Single and Combined Mutations in a Nanobody Against a Fluoroacetyl-CoA-Specific Thioesterase-Like Protein

The target was the fluoroacetyl-CoA-specific thioesterase-like domain-containing protein from Thalassolituus.

Target sequence: MHIGQSYVFNYRVTESDTCALTATDQVKVLSTPQIVALMEHSARELLQPALVDGEALIVQTSILSVISPVSLGAELIIEASFQGVLHGLYETDISISDLAGVVARAQLVLSPGNTKDYYQAALKRQRGISAV

Starting nanobody, the first baseline: QVQLVETGGGSVQAGDSLTLSCAASERVFSRSLTGWYRQVPGKEREPVAALGASGKAKNYADSVEGRFTISRDNAKNTMYLRMSSLKPEDTAVYYCAADGARHYSGYYDYWGQGTQVTVSS

Predicted structure:
Amino acid sequence: MHIGQSYVFNYRVTESDTCALTATDQVKVLSTPQIVALMEHSARELLQPALVDGEALIVQTSILSVISPVSLGAELIIEASFQGVLHGLYETDISISDLAGVVARAQLVLSPGNTKDYYQAALKRQRGISAV
Amino acid sequence: QVQLVETGGGSVQAGDSLTLSCAASERVFSRSLTGWYRQVPGKEREPVAALGASGKAKNYADSVEGRFTISRDNAKNTMYLRMSSLKPEDTAVYYCAADGARHYSGYYDYWGQGTQVTVSS
Repeated sequence: MHIGQSYVFNYRVTESDTCALTATDQVKVLSTPQIVALMEHSARELLQPALVDGEALIVQTSILSVISPVSLGAELIIEASFQGVLHGLYETDISISDLAGVVARAQLVLSPGNTKDYYQAALKRQRGISAV
Repeated sequence: QVQLVETGGGSVQAGDSLTLSCAASERVFSRSLTGWYRQVPGKEREPVAALGASGKAKNYADSVEGRFTISRDNAKNTMYLRMSSLKPEDTAVYYCAADGARHYSGYYDYWGQGTQVTVSS
């Protein structure tokens, strides 16, 4: 992979992507959880060619800025860009924009890891907690 | 500081084509979301087209989709708006815009001075 390599796609905001800001509001905007999901998807797709069999990418650091609200039906550009490898970690910059400008940005730092080992680590941690 | 300069505006007849150019003083179009806006006197600026930093993704306003094409030439550091099948309602001042690297506003940071497009029936 080379610095500046990108994965890009268009996405139309659907009702299931939105949330109300309060329990009584009927006005819905693109939810922060869905923004994160779109960004992680773009980073995983970008980095997939760099993985070997049995590897997955674990998000280690996420620095997110939600800049503007986004309405139902908005047409988005999601673009992830590879920024290099530092200490074995994949660095990516991701932007989401609509016709009027950038609505969200993030830096995601992802660790490649063996999926079986990652699952076993979770089970081992849970067993340790249950024994206390 | 990035400076943007639009050229290629002018007066044309309905149905004609026209291509606008936006030259940048620094390398910006390959690093940033960029786009075109237009303003009819007495109205607010409205977005017309957007181009992602990779050049792979484009968005258009519904009123121009299928007629306008945004593009760029990175070697010339220039962005374009090709306008075909022009209508009198396309008459406006057209502005190019670019997002600044590492800015956190939802608005474009850099703007051109604008170029007039007039479409006569």

Residues are numbered sequentially along each chain as shown. All structures, and every effect on binding reported below, were computed by a model and not measured in an experiment.

1. Variant Y108G, scored against the target: a predicted loss in affinity. Tyr108 lies in CDR3 of the binder, and in the baseline its ring packed against Ala100 and Gly101 of the target. Glycine has no side chain with which to cover that surface, which probably accounts for the loss, although the variant's own pose was too uncertain for its contacts to be read. The baseline kept Tyr108.

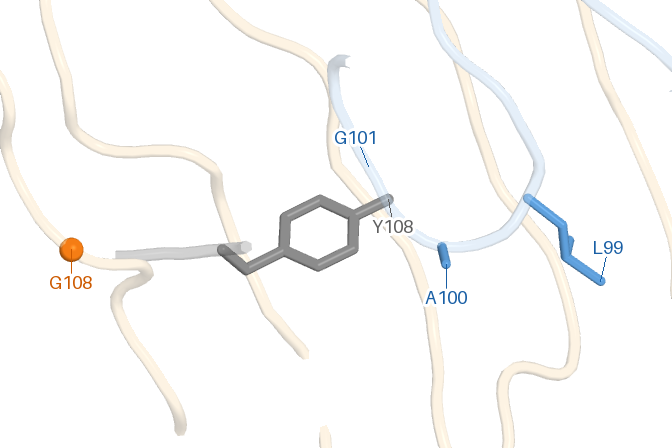
Close-up of Y108G laid onto the earlier design's pose, with the old side chain in gray, the new one in orange and target residues Leu99, Ala100 and Gly101 in blue. Here and below, any dashes link polar atoms that lie close in one sampled model; some don't hold up in repeat predictions, and the text doesn't count them.

2. The A53R mutant was predicted to bind the target more avidly than the baseline. Residue 53 is in CDR2, where the backbone of Ala53 hydrogen-bonded to Glu79 of the target. Arg53 kept that bond and also laid its side chain against Glu79. The attraction between a positive side chain and a negative one plausibly explains the gain. It came despite losses elsewhere: Leu33 no longer packed on Val102 of the target, Asp99 gave up its salt bridge with the target's Arg105, and Tyr108 withdrew from Ala100. A53R was carried forward.

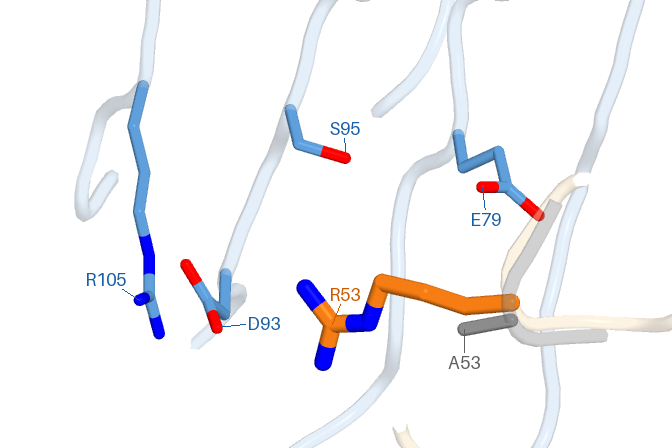
Close-up of A53R, with target residues Glu79, Asp93, Ser95 and Arg105.

3. Binding of this binder to the target, given R53Q + A57V + N59R + Y108S, was predicted to drop sharply. Three of these mutations were in CDR2 and one in CDR3. In the baseline, Arg53 held Glu79 of the target, Ala57 packed on Ile77, and Asn59 hydrogen-bonded to Asn10 and to the backbone of Glu75 while resting on Glu75 and Ile77. Tyr108 made only light contact with Leu99, Ala100 and Gly101. No reliable pose emerged for the variant, so the loss cannot be divided among the four. Replacing the charge at position 53 with a neutral side chain may have contributed. The baseline was unchanged.

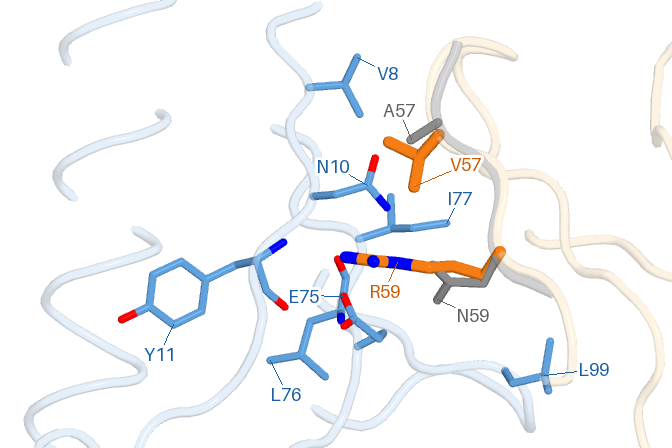
Close-up of N59R and A57V laid onto the earlier design's pose, with target residues Val8, Asn10, Tyr11, Glu75, Leu76, Ile77 and Leu99.

4. It is D109G whose consequences for binding are reported here: binding was predicted to worsen greatly. Asp109 sits near the end of CDR3 and had no lasting contact with the target in the baseline, so the contacts do not explain the size of the effect. An indirect role is possible, since glycine is more flexible than aspartate and could have loosened the loop that carries Tyr108. The variant's pose was too uncertain to test this, and Asp109 was retained.

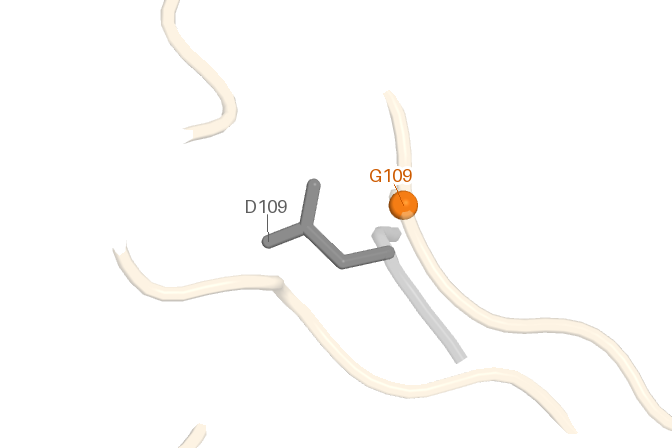
Close-up of D109G, where no target residue is close enough to be drawn.

5. Variant A57G, scored against the target: a predicted gain in affinity. In CDR2, Ala57 had packed on Ile77 of the target. Gly57 only grazed Val8, Asn10 and Ile77, so the improvement did not come from stronger contact at this position. The smaller residue may simply have suited a crowded part of the interface better. Gly57 became part of the baseline.

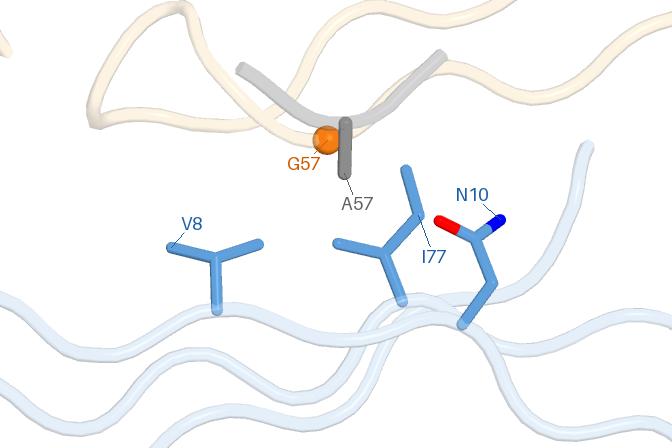
Close-up of A57G, with target residues Val8, Asn10 and Ile77.

6. The S54M + K58Q mutant was predicted to bind the target less avidly than the baseline. Both residues are in CDR2. Ser54 had hydrogen-bonded to Glu79 of the target through its backbone and also through its side chain. Met54 preserved only the backbone bond, and its side chain packed on Ser6 instead. At position 58 the backbone bond to Asn10 was the same with glutamine as with lysine. The likelier cause is therefore the loss of a polar partner for Glu79, but the two mutations were not separated. Neither was kept.

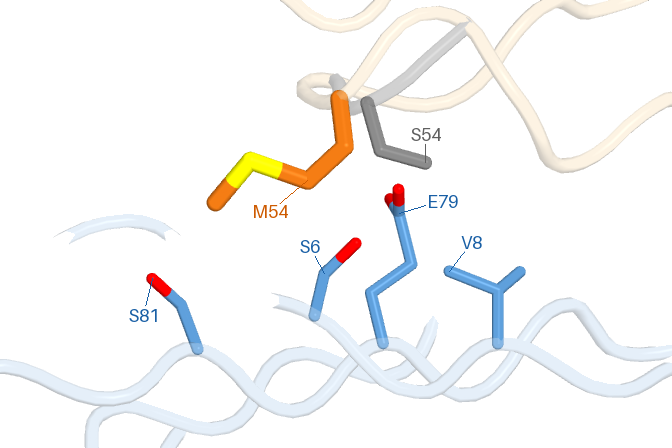
Close-up of S54M, with target residues Ser6, Val8, Glu79 and Ser81.

7. Binding of this binder to the target, given S30D + K58T, was predicted to rise. Residue 30, in CDR1, touched nothing on the target before or after. Residue 58, in CDR2, held its backbone bond to Asn10 in both forms. The visible changes lay elsewhere: Arg53 formed a salt bridge with Asp93 of the target, Tyr104 packed on Ile67, and Tyr108 packed on Ala100 again. The new pairing of opposite charges may have helped, but how the two mutations led to it is not evident. Both entered the baseline.

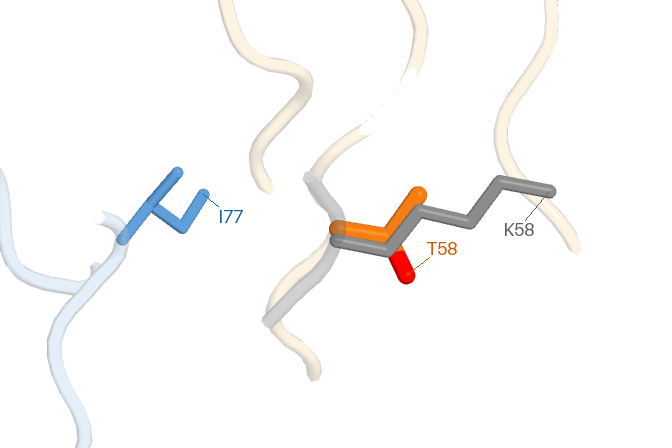
Close-up of K58T, with target residue Ile77.

8. It is G100D whose consequences for binding are reported here: binding was predicted to improve. Residue 100 of the binder is in CDR3 and had no steady contact with the target as either glycine or aspartate. The one recorded gain was at Tyr108, whose side chain now hydrogen-bonded to the backbone of the target's Leu99. That added polar contact may underlie the improvement, though nothing at position 100 itself accounts for it. G100D was carried forward.

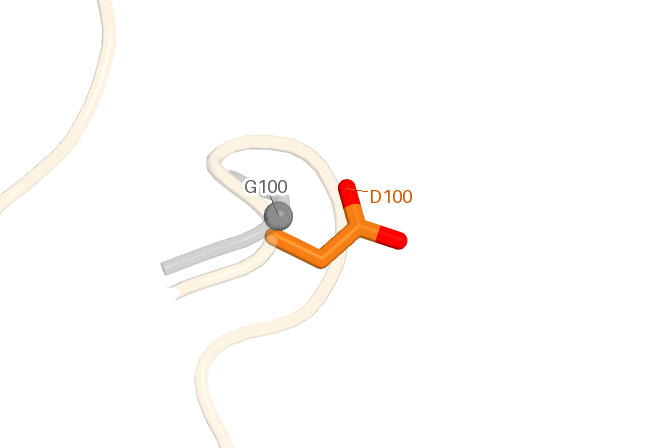
Close-up of G100D, where no target residue is close enough to be drawn.

9. Variant L33Q + A50L + G57W + Y104F, scored against the target: a large predicted loss in affinity. In the baseline, Leu33 of CDR1 packed on Ser97, Gly101 and Val102 of the target, and Ala50 of CDR2 packed on Leu99. Gly57 lightly touched Val8 and Ile77, while Tyr104 of CDR3 packed on Ile67, Val102 and Arg105. The variant gave no dependable pose, and no single mutation can be blamed. Putting a polar glutamine where leucine had met Val102 is one plausible contributor. All four changes were dropped.

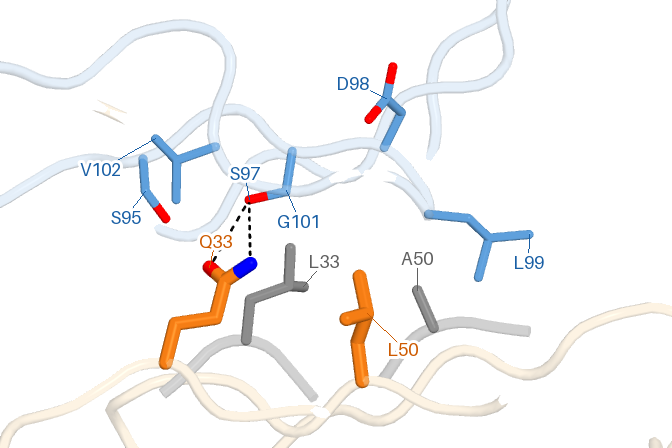
Close-up of L33Q and A50L, with target residues Ser95, Ser97, Asp98, Leu99, Gly101 and Val102.

10. The G57H mutant was predicted to bind the target far less avidly than the baseline. Here position 57 was changed alone. Gly57 had made only slight contact with Val8 and Ile77 of the target, and histidine put a much larger side chain in the same place. Its bulk probably could not be accommodated, in keeping with the earlier gain from alanine to glycine. The pose was again too uncertain to show where the ring went. Gly57 stayed.

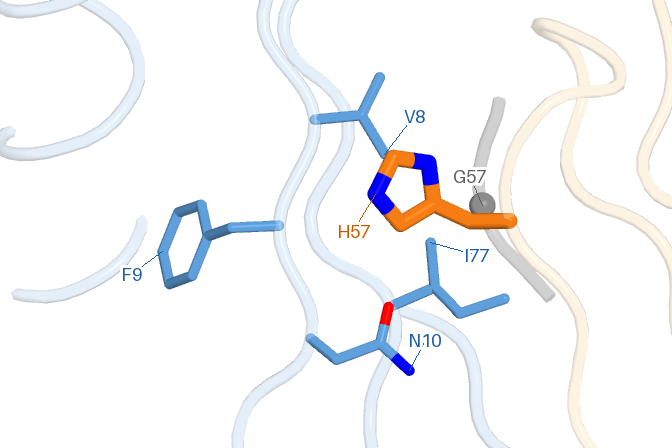
Close-up of G57H, with target residues Val8, Phe9, Asn10 and Ile77.

11. Binding of this binder to the target, given R31N + N59I + H103S + Y104P, was predicted to rise. Residues 31 (CDR1) and 103 (CDR3) had no steady contact in either form. At position 59, asparagine had hydrogen-bonded to the backbone of Glu75 and packed on Glu75, Ile77 and Leu99 of the target. Isoleucine lost the bond but packed on Glu75, Leu76, Ile77, Asp98 and Leu99. Pro104 kept Tyr104's contacts with Val102 and Arg105 but not the one with Ile67. There were costs, as Lys56 lost its bond to the backbone of Ser6, and Arg53 exchanged its salt bridge with Asp93 for an unfavorable closeness to Arg105. The greasier side chain at position 59 may have outweighed them, though it was not tested alone. All four mutations joined the baseline.

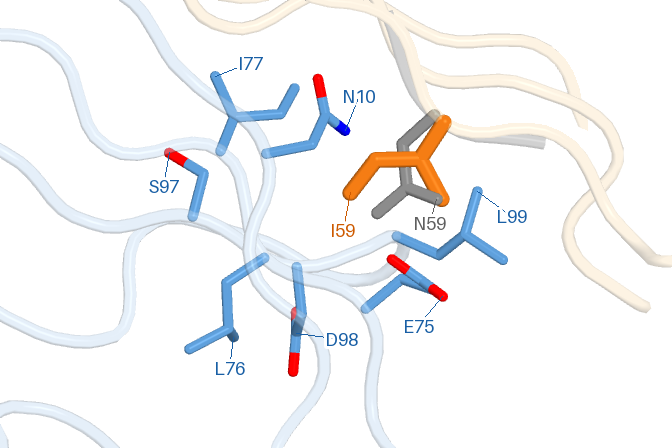
Close-up of N59I, with target residues Asn10, Glu75, Leu76, Ile77, Ser97, Asp98 and Leu99.

12. It is G52K + Y108E whose consequences for binding are reported here: binding was predicted to worsen greatly. Gly52, in CDR2, had lightly touched Ile77 and Glu79 of the target, and Tyr108 had packed on Ala100. The second mutation replaced an aromatic ring with a negative charge beside a nonpolar alanine, a likely contributor. The share due to Lys52 is unknown, and the variant's pose could not be trusted. The baseline stood.

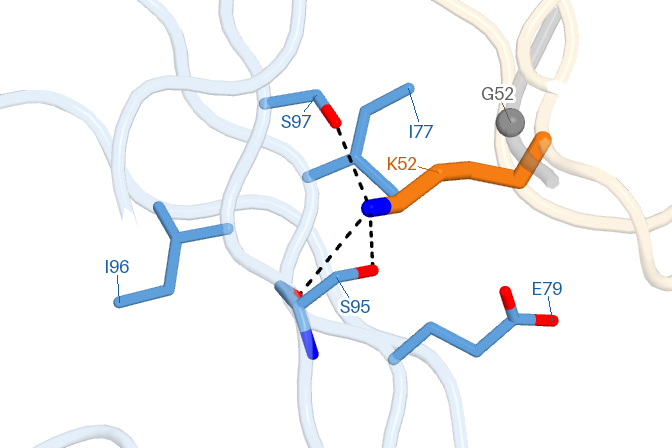
Close-up of G52K, with target residues Ile77, Glu79, Ser95, Ile96 and Ser97.

13. Variant A50K + R53H, scored against the target: a large predicted loss in affinity. This time the contacts could be read, and at the mutated CDR2 positions they had increased. Lys50 packed on Asp98, Leu99 and Ala100 of the target and hydrogen-bonded to the backbone of Leu99, where Ala50 had only packed on Leu99. His53 kept the backbone bond to Glu79, packed on that residue, and added side-chain bonds to Glu79 and Ser95. Elsewhere, Pro104 lost Val102 and Tyr108 lost Ala100. That lost nonpolar packing may be part of the cause, but the contacts do not fully explain so large a drop. Both mutations were rejected.

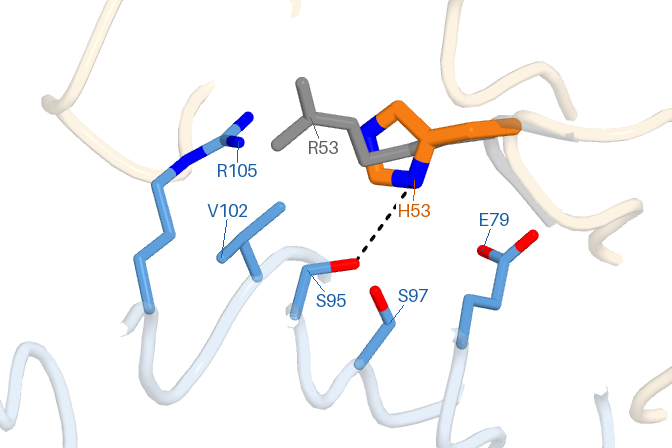
Close-up of R53H, with target residues Glu79, Ser95, Ser97, Val102 and Arg105.

14. The K56R mutant was predicted to bind the target about as well as the baseline. Lys56, in CDR2, hydrogen-bonded to Ser6 of the target and packed on Val8. Arg56 did the same and added a bond to the backbone of Ser6. Both side chains are long and positively charged, which probably explains why the exchange mattered so little. Lys56 remained in the baseline.

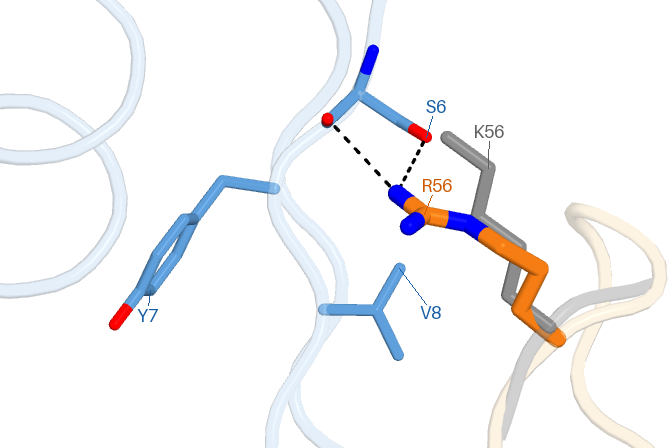
Close-up of K56R, with target residues Ser6, Tyr7 and Val8.

15. Binding of this binder to the target, given D99H + Y108F, was predicted to rise. Both residues are in CDR3. Asp99 had only brushed Val102 of the target, whereas His99 packed on it. Phe108 packed on Ala100 just as Tyr108 had, so the aromatic contact survived without the hydroxyl group. Arg53 moved away from Arg105, regained its salt bridge with Asp93, and hydrogen-bonded to the backbones of Glu79 and Asp93. Pro104 lost its packing on Val102 and Arg105. The restored charge pairing plausibly contributed, but the two mutations were not tested apart. Both were carried forward.

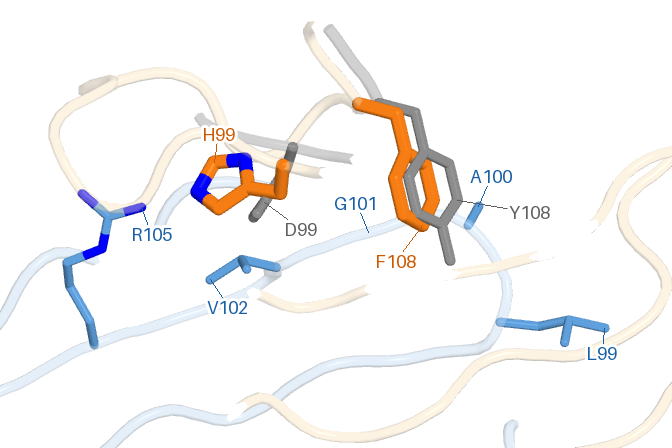
Close-up of Y108F and D99H, with target residues Leu99, Ala100, Gly101, Val102 and Arg105.

16. It is K56R + S103T whose consequences for binding are reported here: binding was predicted to hold about level. Arg56 again packed on Val8 of the target and bonded to Ser6, including its backbone, where Lys56 had only packed on Val8. In CDR3, the backbone of Ser103 had hydrogen-bonded to Arg105, while Thr103 merely grazed it. Arg53 exchanged packing on Ser95 for a hydrogen bond to it. These small gains and losses may have offset one another. The baseline was left as it was.

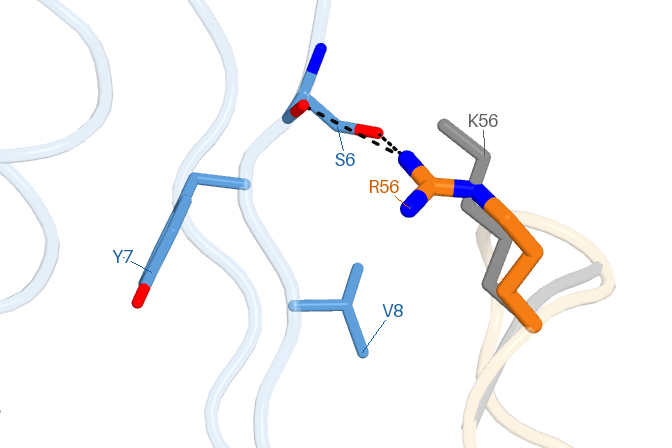
Close-up of K56R, with target residues Ser6, Tyr7 and Val8.

The best design overall was therefore the D99H + Y108F variant, predicted to bind far better than the starting nanobody.

Sequence of the best design: QVQLVETGGGSVQAGDSLTLSCAASERVFDNSLTGWYRQVPGKEREPVAALGRSGKGTIYADSVEGRFTISRDNAKNTMYLRMSSLKPEDTAVYYCAAHDARSPSGYFDYWGQGTQVTVSS

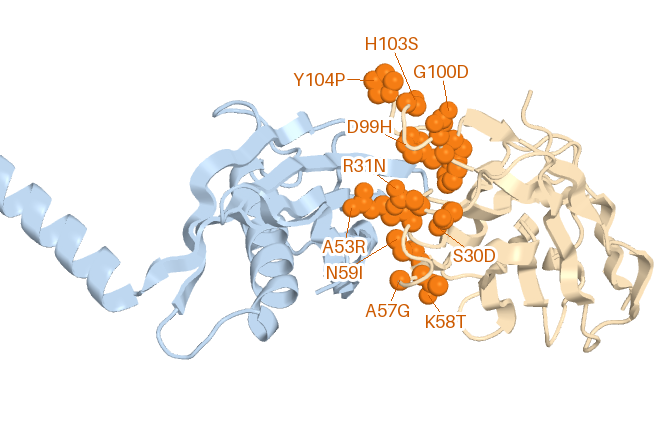
The whole final complex, with the target in pale blue, the binder in pale orange, and the side chains that differ from the start as orange spheres.

For this target, the predictions favored a binder whose CDR2 combines charge, small size and nonpolar packing. Position 53 called for arginine, which can reach Glu79 and Asp93; glutamine and histidine appeared there only in failed combinations. Serine at position 54 suited Glu79, and a long positive side chain at position 56, lysine or arginine, suited Ser6 and Val8. Position 57 should stay as small as possible, since glycine improved on alanine and histidine alone was very costly. Position 58 contributed through its backbone and accepted threonine. Isoleucine at position 59 matched the nonpolar surface around Leu76, Ile77 and Leu99, though its benefit was seen only alongside other changes.

Around Leu99, Ala100 and Val102 of the target, the predictions favored leucine at position 33, alanine at position 50 and an aromatic residue at position 108. Glycine at 108 was harmful by itself, and serine and glutamate occurred there only in losing combinations. Histidine at position 99 belonged to a successful pair. Asp109 is best left alone, even though its importance is not explained by contact with the target. Above all, the predictions advise against bulk at position 57 and against giving up the aromatic ring at position 108.